The target was 4-hydroxy-4-methyl-2-oxoglutarate aldolase from Pseudoalteromonas.

Target sequence: MPVFTTPELYDEYGDTLQVMEHGLAHFGKSRYMKGQAVIIRCPEDNSLVGEFLRQPGDNKVLIVDAKGSKSFAFLGDNLTISAIKNRWSGIIINGCVRDVEILKTLPFCVMALGHVPRKTKKQGLGCVLSSISLLGAEVSESDWVYADENGVVISKTEI

Starting minibinder sequence: FDAEEAIERMLEELQRMLEEAEENGGDGDYKEELKDMYVILFEMLKKVRKLNRKKGGGDDDDDQ

Here is the predicted structure of the unmutated complex.
Amino acid sequence: MPVFTTPELYDEYGDTLQVMEHGLAHFGKSRYMKGQAVIIRCPEDNSLVGEFLRQPGDNKVLIVDAKGSKSFAFLGDNLTISAIKNRWSGIIINGCVRDVEILKTLPFCVMALGHVPRKTKKQGLGCVLSSISLLGAEVSESDWVYADENGVVISKTEI
Amino acid sequence: FDAEEAIERMLEELQRMLEEAEENGGDGDYKEELKDMYVILFEMLKKVRKLNRKKGGGDDDDDQ
């Protein structure tokens, strides 16, 4: 069992938390993530997703802004395996994934808007962001992300 | 002996062990070792599945 639930965190710390609006679904076997945010923007190109997930994650959470794309998958089973190997805590995608029948068996927390079979091109596009507004929450690089089946909360400090 | 089926059973057991460790507040190093084993076996499974699809099976491959 995880040490926290997001409703309990909200009840105790709510005045200091950002709360993401609904819209994300769970695709991985794990329904829990905790870690500091790394934020990237990916315009129909998942090159940066791959680059980050193949590097040591240090239990961080990768937040991928695909601008809400419903047309392309930014993550599949291979990159999810890379994330596990490299000790990422989880991933949140403002966009879609694929290989969902495989992802649901992998011991990793994947949250995304939905799924679609079309992959992106890989042309090295995208950028790292210091902050973003996502689903009604303001998230800055290194903010603490907590997620479970109830949703996602963001804290400026570890709680 | 079916390598694909054997690996699938080992992955199911590892998943059960991960769930049990999570439920009991298991040692973080232990959980990470289980995840490493899971990844190794999963990658092996993918390779075995590709070989099974390419071979098709049967004795006529020796004639080709």

All structures and binding outcomes here were computed, and none was checked by experiment.

The first design changed the binder from R to K at position 49, in helix 2, and Q to N at position 64, the tip of its tail. Neither old residue had a steady target contact. Scoring the pair suggested essentially unchanged binding, so the starting sequence remained the current lead. Neither new residue engaged the target, although binder K35 now lay against target P107.

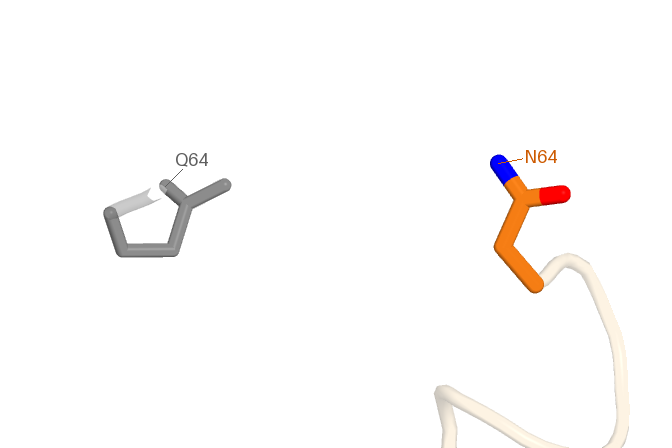
Q to N at position 64, with the old binder overlaid on the new pose and no target residue near enough to draw; close-ups show old side chains in gray, new ones in orange and target residues in blue. Here and below, any dashes link polar atoms that lie close in one sampled model; the text goes by what most predictions agree on, which may be fewer bonds.

The second design paired Q to N at position 64 with Q to N at position 15, where the helix 1 glutamine had rested on target K29. Per the model, these replacements probably raised affinity greatly, and this became the current lead. N15 kept that contact and added a hydrogen bond to the target's T105 backbone. N64 hydrogen-bonded to target K122 and the backbone of A73, N78 and L79, while binder E43 lost its salt bridge to target K85. Since N64 had found no partner in the first design, the gain may have depended on the shorter amide at 15 and the docked tail together.

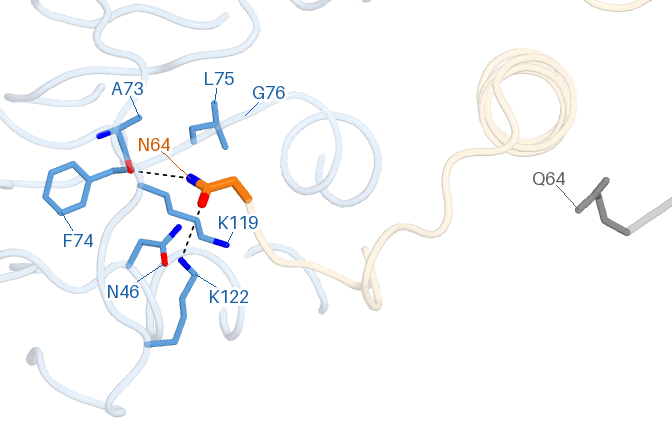
Q to N at position 64 near target A73, L75, G76 and K122, with the old binder overlaid on the new pose.

Next came E to K at position 32, K to N at 46 and D to R at 63. The old residues had formed salt bridges with target R87, D77 and K122, respectively, and K46 had also hydrogen-bonded to target N78. With these adopted, the target was predicted to be held far more weakly, and they were dropped. Binder N46 and R63 found no steady partners, and K32 put a positive charge beside target R87. Losing three charge pairs at once was the likely cause.

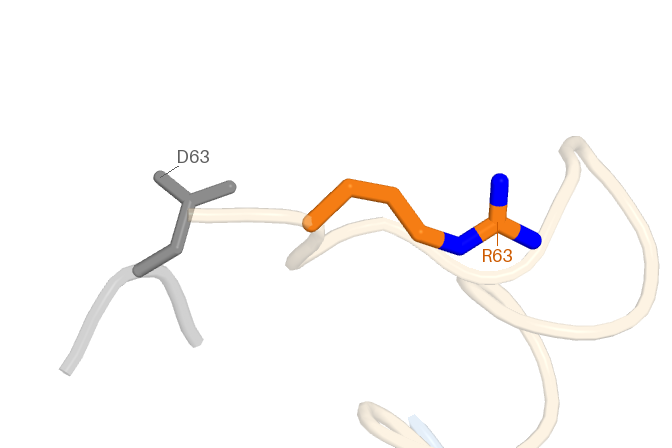
D to R at position 63, with the old binder overlaid on the new pose and no target residue within drawing range.

The fourth design made E to A at position 23, which had grazed target M1, and G to D at 56, a loop position without steady contacts. Scoring suggested similar binding, and the current lead stayed. Neither new residue held the target, so the brush with M1 seemed dispensable.

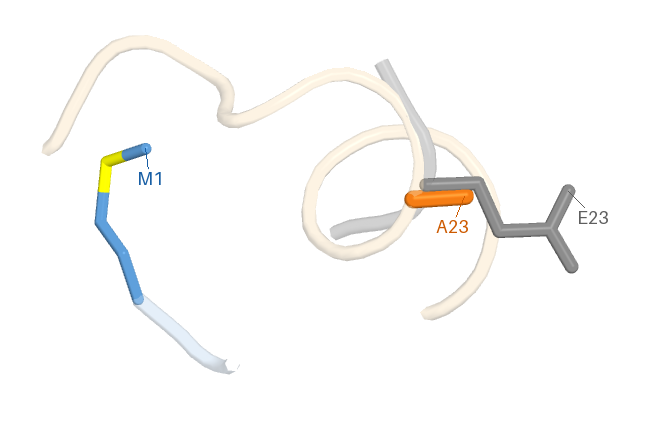
E to A at position 23 beside target M1.

Helix 1 then received N to E at position 15 and E to V at 22. N15 had contacted target K29 and T105, and E22 had shared a backbone hydrogen bond with target M1. Per the model, the pair probably lowered affinity sharply, and it was discarded. The binder could not be placed reliably. One possible reason was that glutamate cannot donate a side-chain hydrogen bond to the T105 backbone.

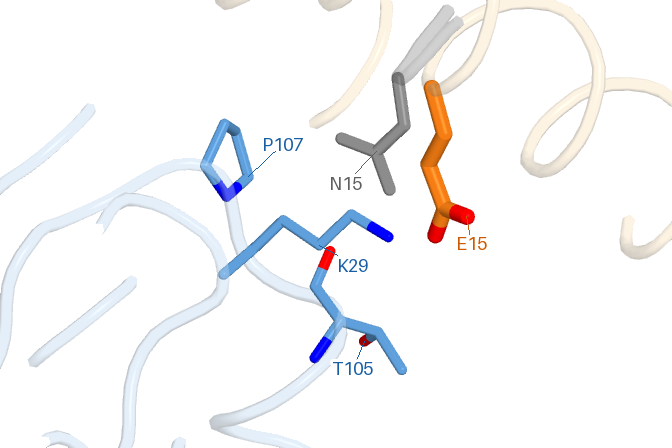
N to E at position 15 near target K29, T105 and P107.

The sixth design combined L to A at position 18, which had leaned on target P107, with F to Y at 42, which had nestled among target I81, I102 and L106. Had these been kept, the expected hold would have been much weaker. A18 lost its contact, while Y42 retained its neighbors and hydrogen-bonded to target D77. That bond apparently did not offset the lost leucine packing, the cost of a hydroxyl near a greasy patch, or both.

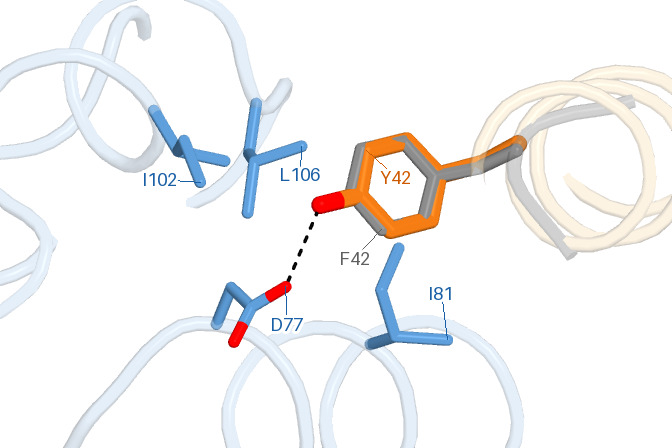
F to Y at position 42 among target D77, I81, I102 and L106.

The seventh made E to Y at position 32 and Y to F at 38. E32 had paired with target R87, while Y38 had covered target L106 and P107 and hydrogen-bonded to the T105 backbone. Scoring suggested better binding, making this the current lead. Y32 lay against R87 and hydrogen-bonded to target N59, F38 kept the nonpolar contacts, and binder D63 gained a salt bridge to target R54. An aromatic ring can sit well against arginine, which may have helped, but neither replacement was tested alone.

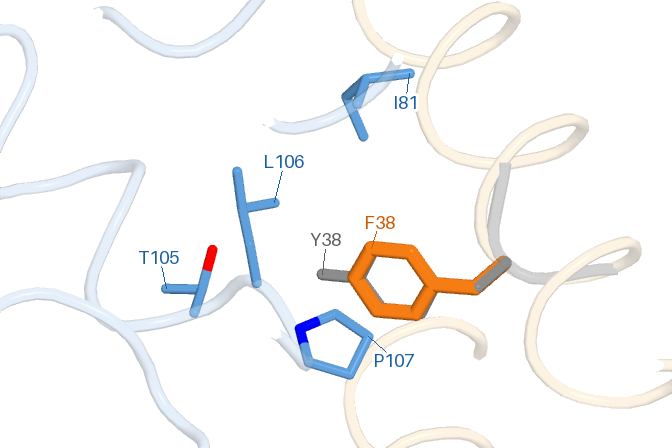
Y to F at position 38 near target I81, T105, L106 and P107.

E to Y at position 43, L to W at 45 and K to G at 54 followed. E43 had only skimmed target I81, and the other two had no steady contacts. Per the model, the set probably boosted affinity, and it became the current lead. Y43 settled on target I81 and W45 reached I102, while G54 stayed clear. Binder F38 also picked up target I81, and F42 picked up D77. The larger rings plausibly extended helix 2's coverage of the hydrophobic patch.

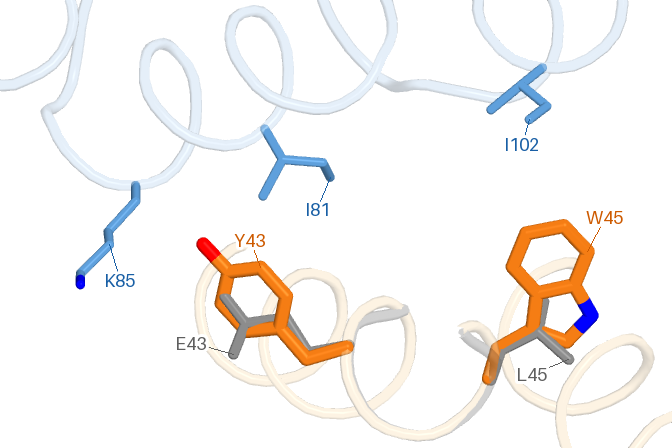
E to Y at position 43 and L to W at 45, with target I81, K85 and I102.

The ninth design made Y to E at position 32, K to W at 35 and W to G at 45. The old residues had touched target N59 and R87, I84, and I102, respectively. With these in place, the predicted grip was far weaker, so they were set aside. No dependable pose emerged. E32 had been tolerated earlier, so crowding by W35 or the loss of packing and helix stability with G45 seemed likelier causes.

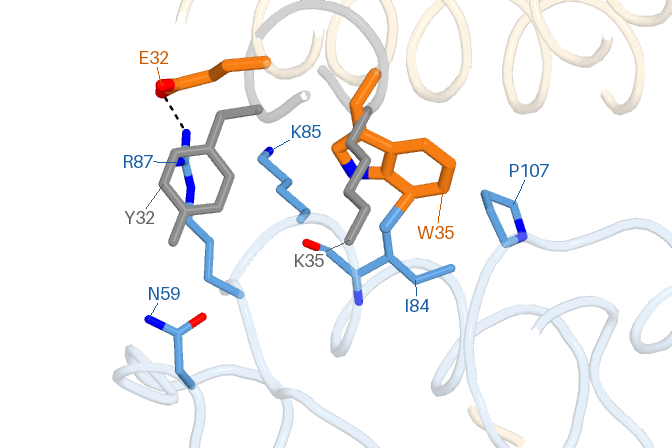
K to W at position 35 and Y to E at 32, near target N59, I84 and R87.

The tenth made E to D at position 19, the salt-bridge partner of target K29, and D to L at 61, an unengaged tail position. Scoring suggested no real change in binding, and the current lead stood. D19 preserved the bridge and L61 stayed free, so either acid length seemed to serve at 19.

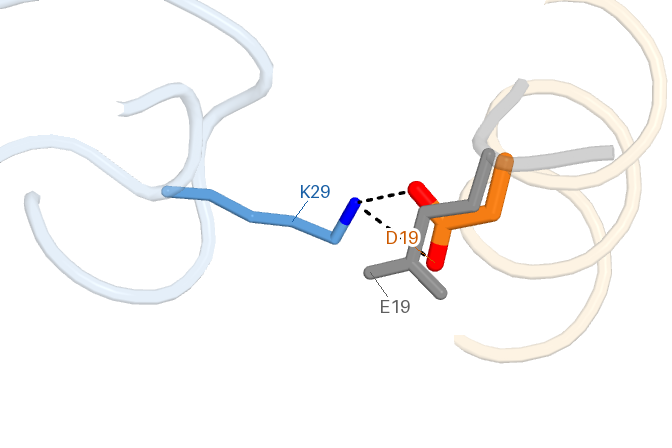
E to D at position 19 beside target K29.

Then came F to W at position 38, which had covered target I81, L106 and P107, and K to E at 46, which had bonded to target D77 and N78. Per the model, affinity probably fell steeply, and neither was kept. E46 lost both partners. Binder W38 and V39 came off target I81, and F42 came off D77 and I102, despite small gains at target M1 and N59. Repulsion from D77 or the bulkier ring may have shifted helix 2.

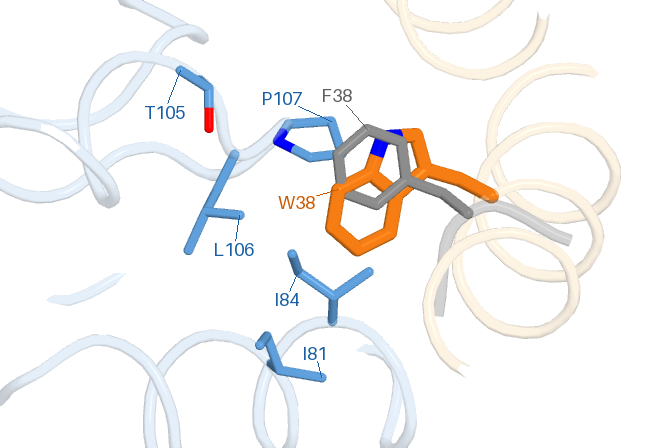
F to W at position 38 near target I81, L106 and P107.

The twelfth design made N to Y at position 15, F to H at 42 and N to S at 64. N15 had contacted target K29 and T105, F42 had sat in the hydrophobic patch, and N64 had bonded to target K122 and the A73–L79 stretch. Adopting these was predicted to loosen the hold greatly, so the current lead remained. Y15 rested on target K29 and P107 without the T105 bond, H42 retained only I81, and binder F38 lost I81. S64 reached target R98 but kept only part of the backbone bonding. Erosion at all three sites could have contributed.

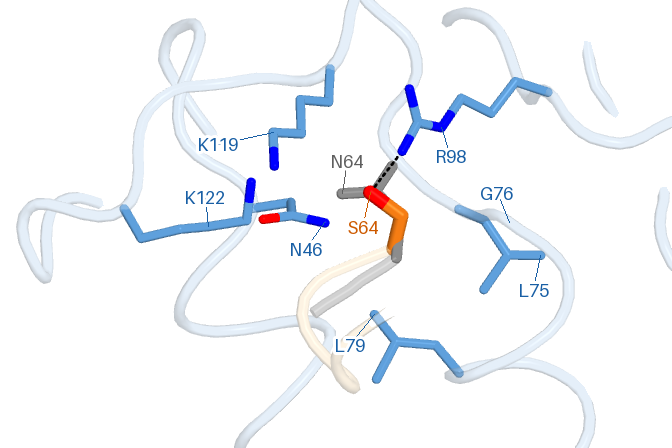
N to S at position 64 near target G76, L79, R98 and K122.

The next design paired I to L at position 7, which had no steady target contact, with E to D at 19, opposite target K29. Scoring suggested comparable binding, and neither was carried forward. D19 again kept the salt bridge, L7 stayed off the target, and binder D63 formed a bridge to target K122 without evident benefit.

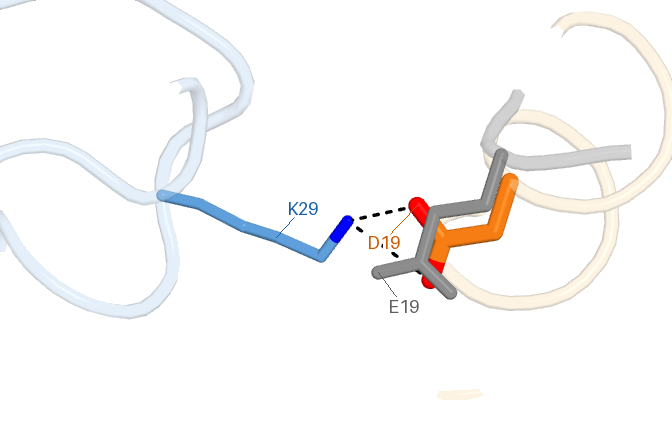
E to D at position 19 with target K29.

The fourteenth made F to I at position 42 and K to P at 46, replacing the ring on target D77, I81, I102 and L106 and the lysine bonded to D77 and N78. Per the model, affinity probably dropped heavily, and both were discarded. The pose was too uncertain to read. Proline likely disrupted helix 2 as well as removing the charge, and isoleucine may have fitted the patch poorly.

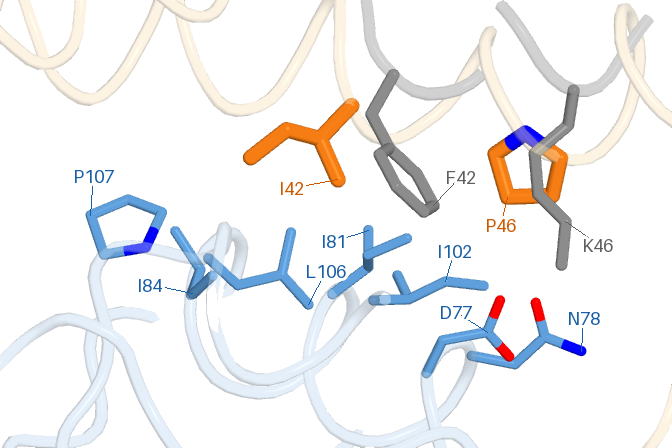
F to I at position 42 and K to P at 46, near target D77, N78, I81 and I102.

M to Q at position 10, K to L at 35 and D to L at 61 came next. Only K35 had a steady contact, with target I84. With these adopted, the target was expected to be held about equally tightly, leaving the current lead in place. L35 touched target I84 and P107, Q10 and L61 stayed free, and binder N64 lost its backbone bond to target N78. Leucine seemed able to stand in for lysine's hydrocarbon stem.

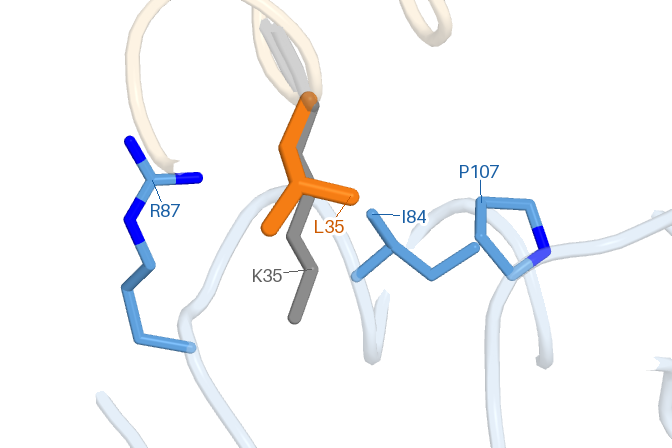
K to L at position 35 near target I84, R87 and P107.

The sixteenth design made Y to D at position 32, F to Y at 38 and N to L at 64. Y32 had engaged target N59 and R87, F38 had covered I81, L106 and P107, and N64 had anchored the tail. Scoring suggested roughly unchanged binding, so the current lead stayed. D32 formed a salt bridge with target R87, and Y38 restored the T105 bond. L64 kept the backbone-to-backbone bonds and nestled against target A73, F74, L75, R98 and K119. These looked like workable alternatives, though gains and losses could have canceled.

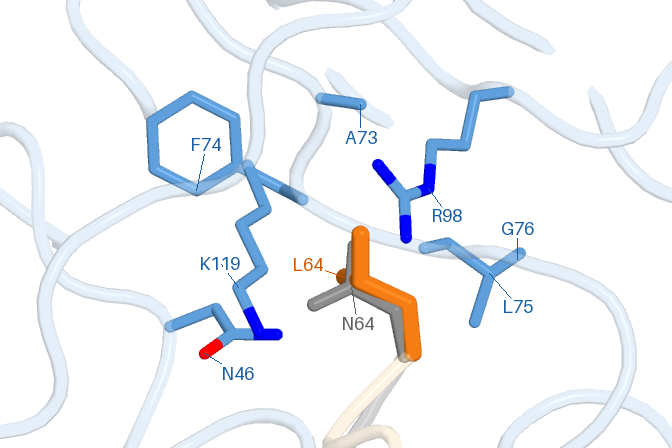
N to L at position 64 among target A73, F74, L75, R98 and K119.

The tail then received D to P at position 60 and D to L at 61, neither previously in steady contact. Per the model, affinity probably changed little, and they were not retained. P60 made a backbone hydrogen bond to target N78, which L61 grazed. Binder D62 paired with target K119, while N64 lost its bond to A73. The tail appeared simply to trade contacts.

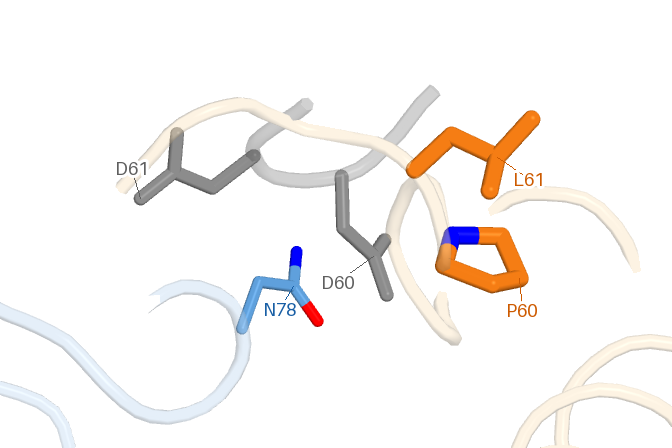
D to P at position 60 and D to L at 61 near target N78, with the old binder overlaid on the new pose.

The eighteenth design combined E to L at position 5, which had no steady partner, with K to L at 35, which had rested on target I84. The hold predicted with these adopted was much the same, and the current lead stood. L5 stayed away, and L35 again added target P107, a contact that seemed to contribute little.

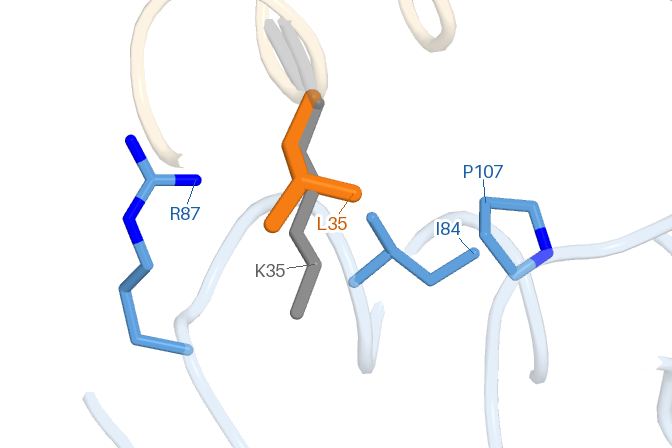
K to L at position 35 with target I84, R87 and P107.

The nineteenth made V to M at position 39, D to S at 62 and D to Q at 63. V39 had fitted against target I81, I84 and K85, D62 had brushed N78, and D63 had engaged target N46, R54 and K122. Scoring suggested far poorer binding, and the set was dropped. M39 kept its neighbors, S62 skimmed target N78 and L79, and Q63 retained only K122. Binder D61 gained a bridge to target K119, but F38, F42 and N64 lost contact with target I81, D77 and A73, respectively. The missing R54 bridge, crowding by methionine, or both may have been responsible.

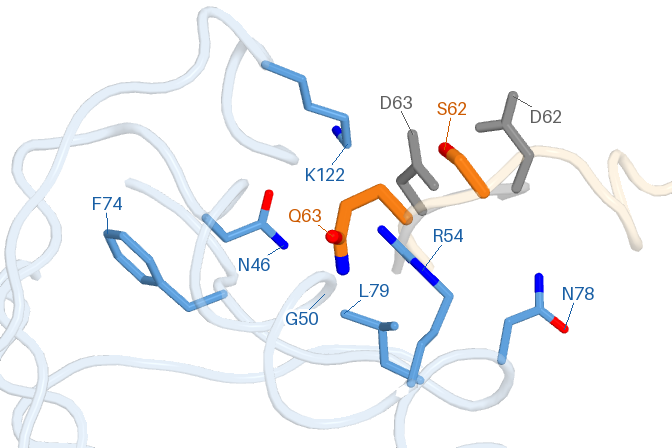
D to Q at position 63 and D to S at 62, near target N46, R54, N78 and K122.

The eighth design was the best overall, with a confidently modelled interface and far better predicted binding than the start. It carried N15, Y32, F38, Y43, W45, G54 and N64.

Final sequence: FDAEEAIERMLEELNRMLEEAEENGGDGDYKYELKDMFVILFYMWKKVRKLNRGKGGGDDDDDN

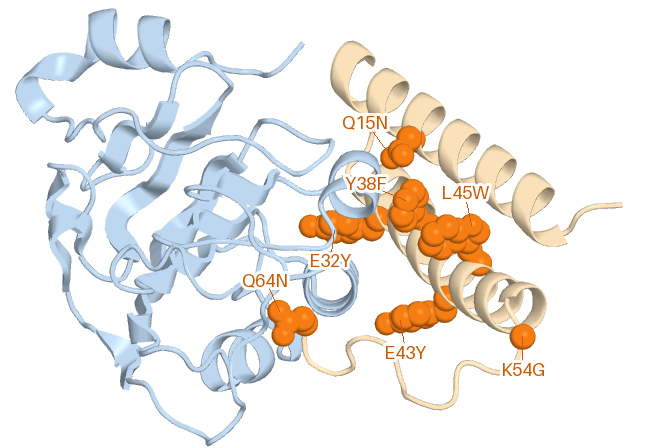
The final complex, with the target in pale blue, the binder in pale orange and side chains differing from the start as orange spheres.

Because replacements always came in groups, preferences at single positions remained inferences. The predictions favored a helix 2 that covered target I81, I84, I102, L106 and P107, using F at binder position 42, F or Y at 38, compact V at 39, K or L at 35, and aromatic rings at 43 and 45. Around that core, they favored binder K46 facing target D77 and N78, with D36 and either tyrosine or an acid at 32 facing target R87. On helix 1, they favored N15 for the target's T105 backbone, L18 for P107, and an acid at 19 for K29. In the tail, they favored D63 near target R54 and K122, and N or L at 64 with its backbone bonded to target G76–L79.

The predictions argued against designs that replaced binder N15, F42, K46 or D63, put like charges beside target D77 or R87, added bulk such as W at 35 or 38 or M at 39, or placed glycine or proline within helix 2. Changes at peripheral binder positions 5, 7, 10, 23, 49, 56, 60 and 61 made little predicted difference.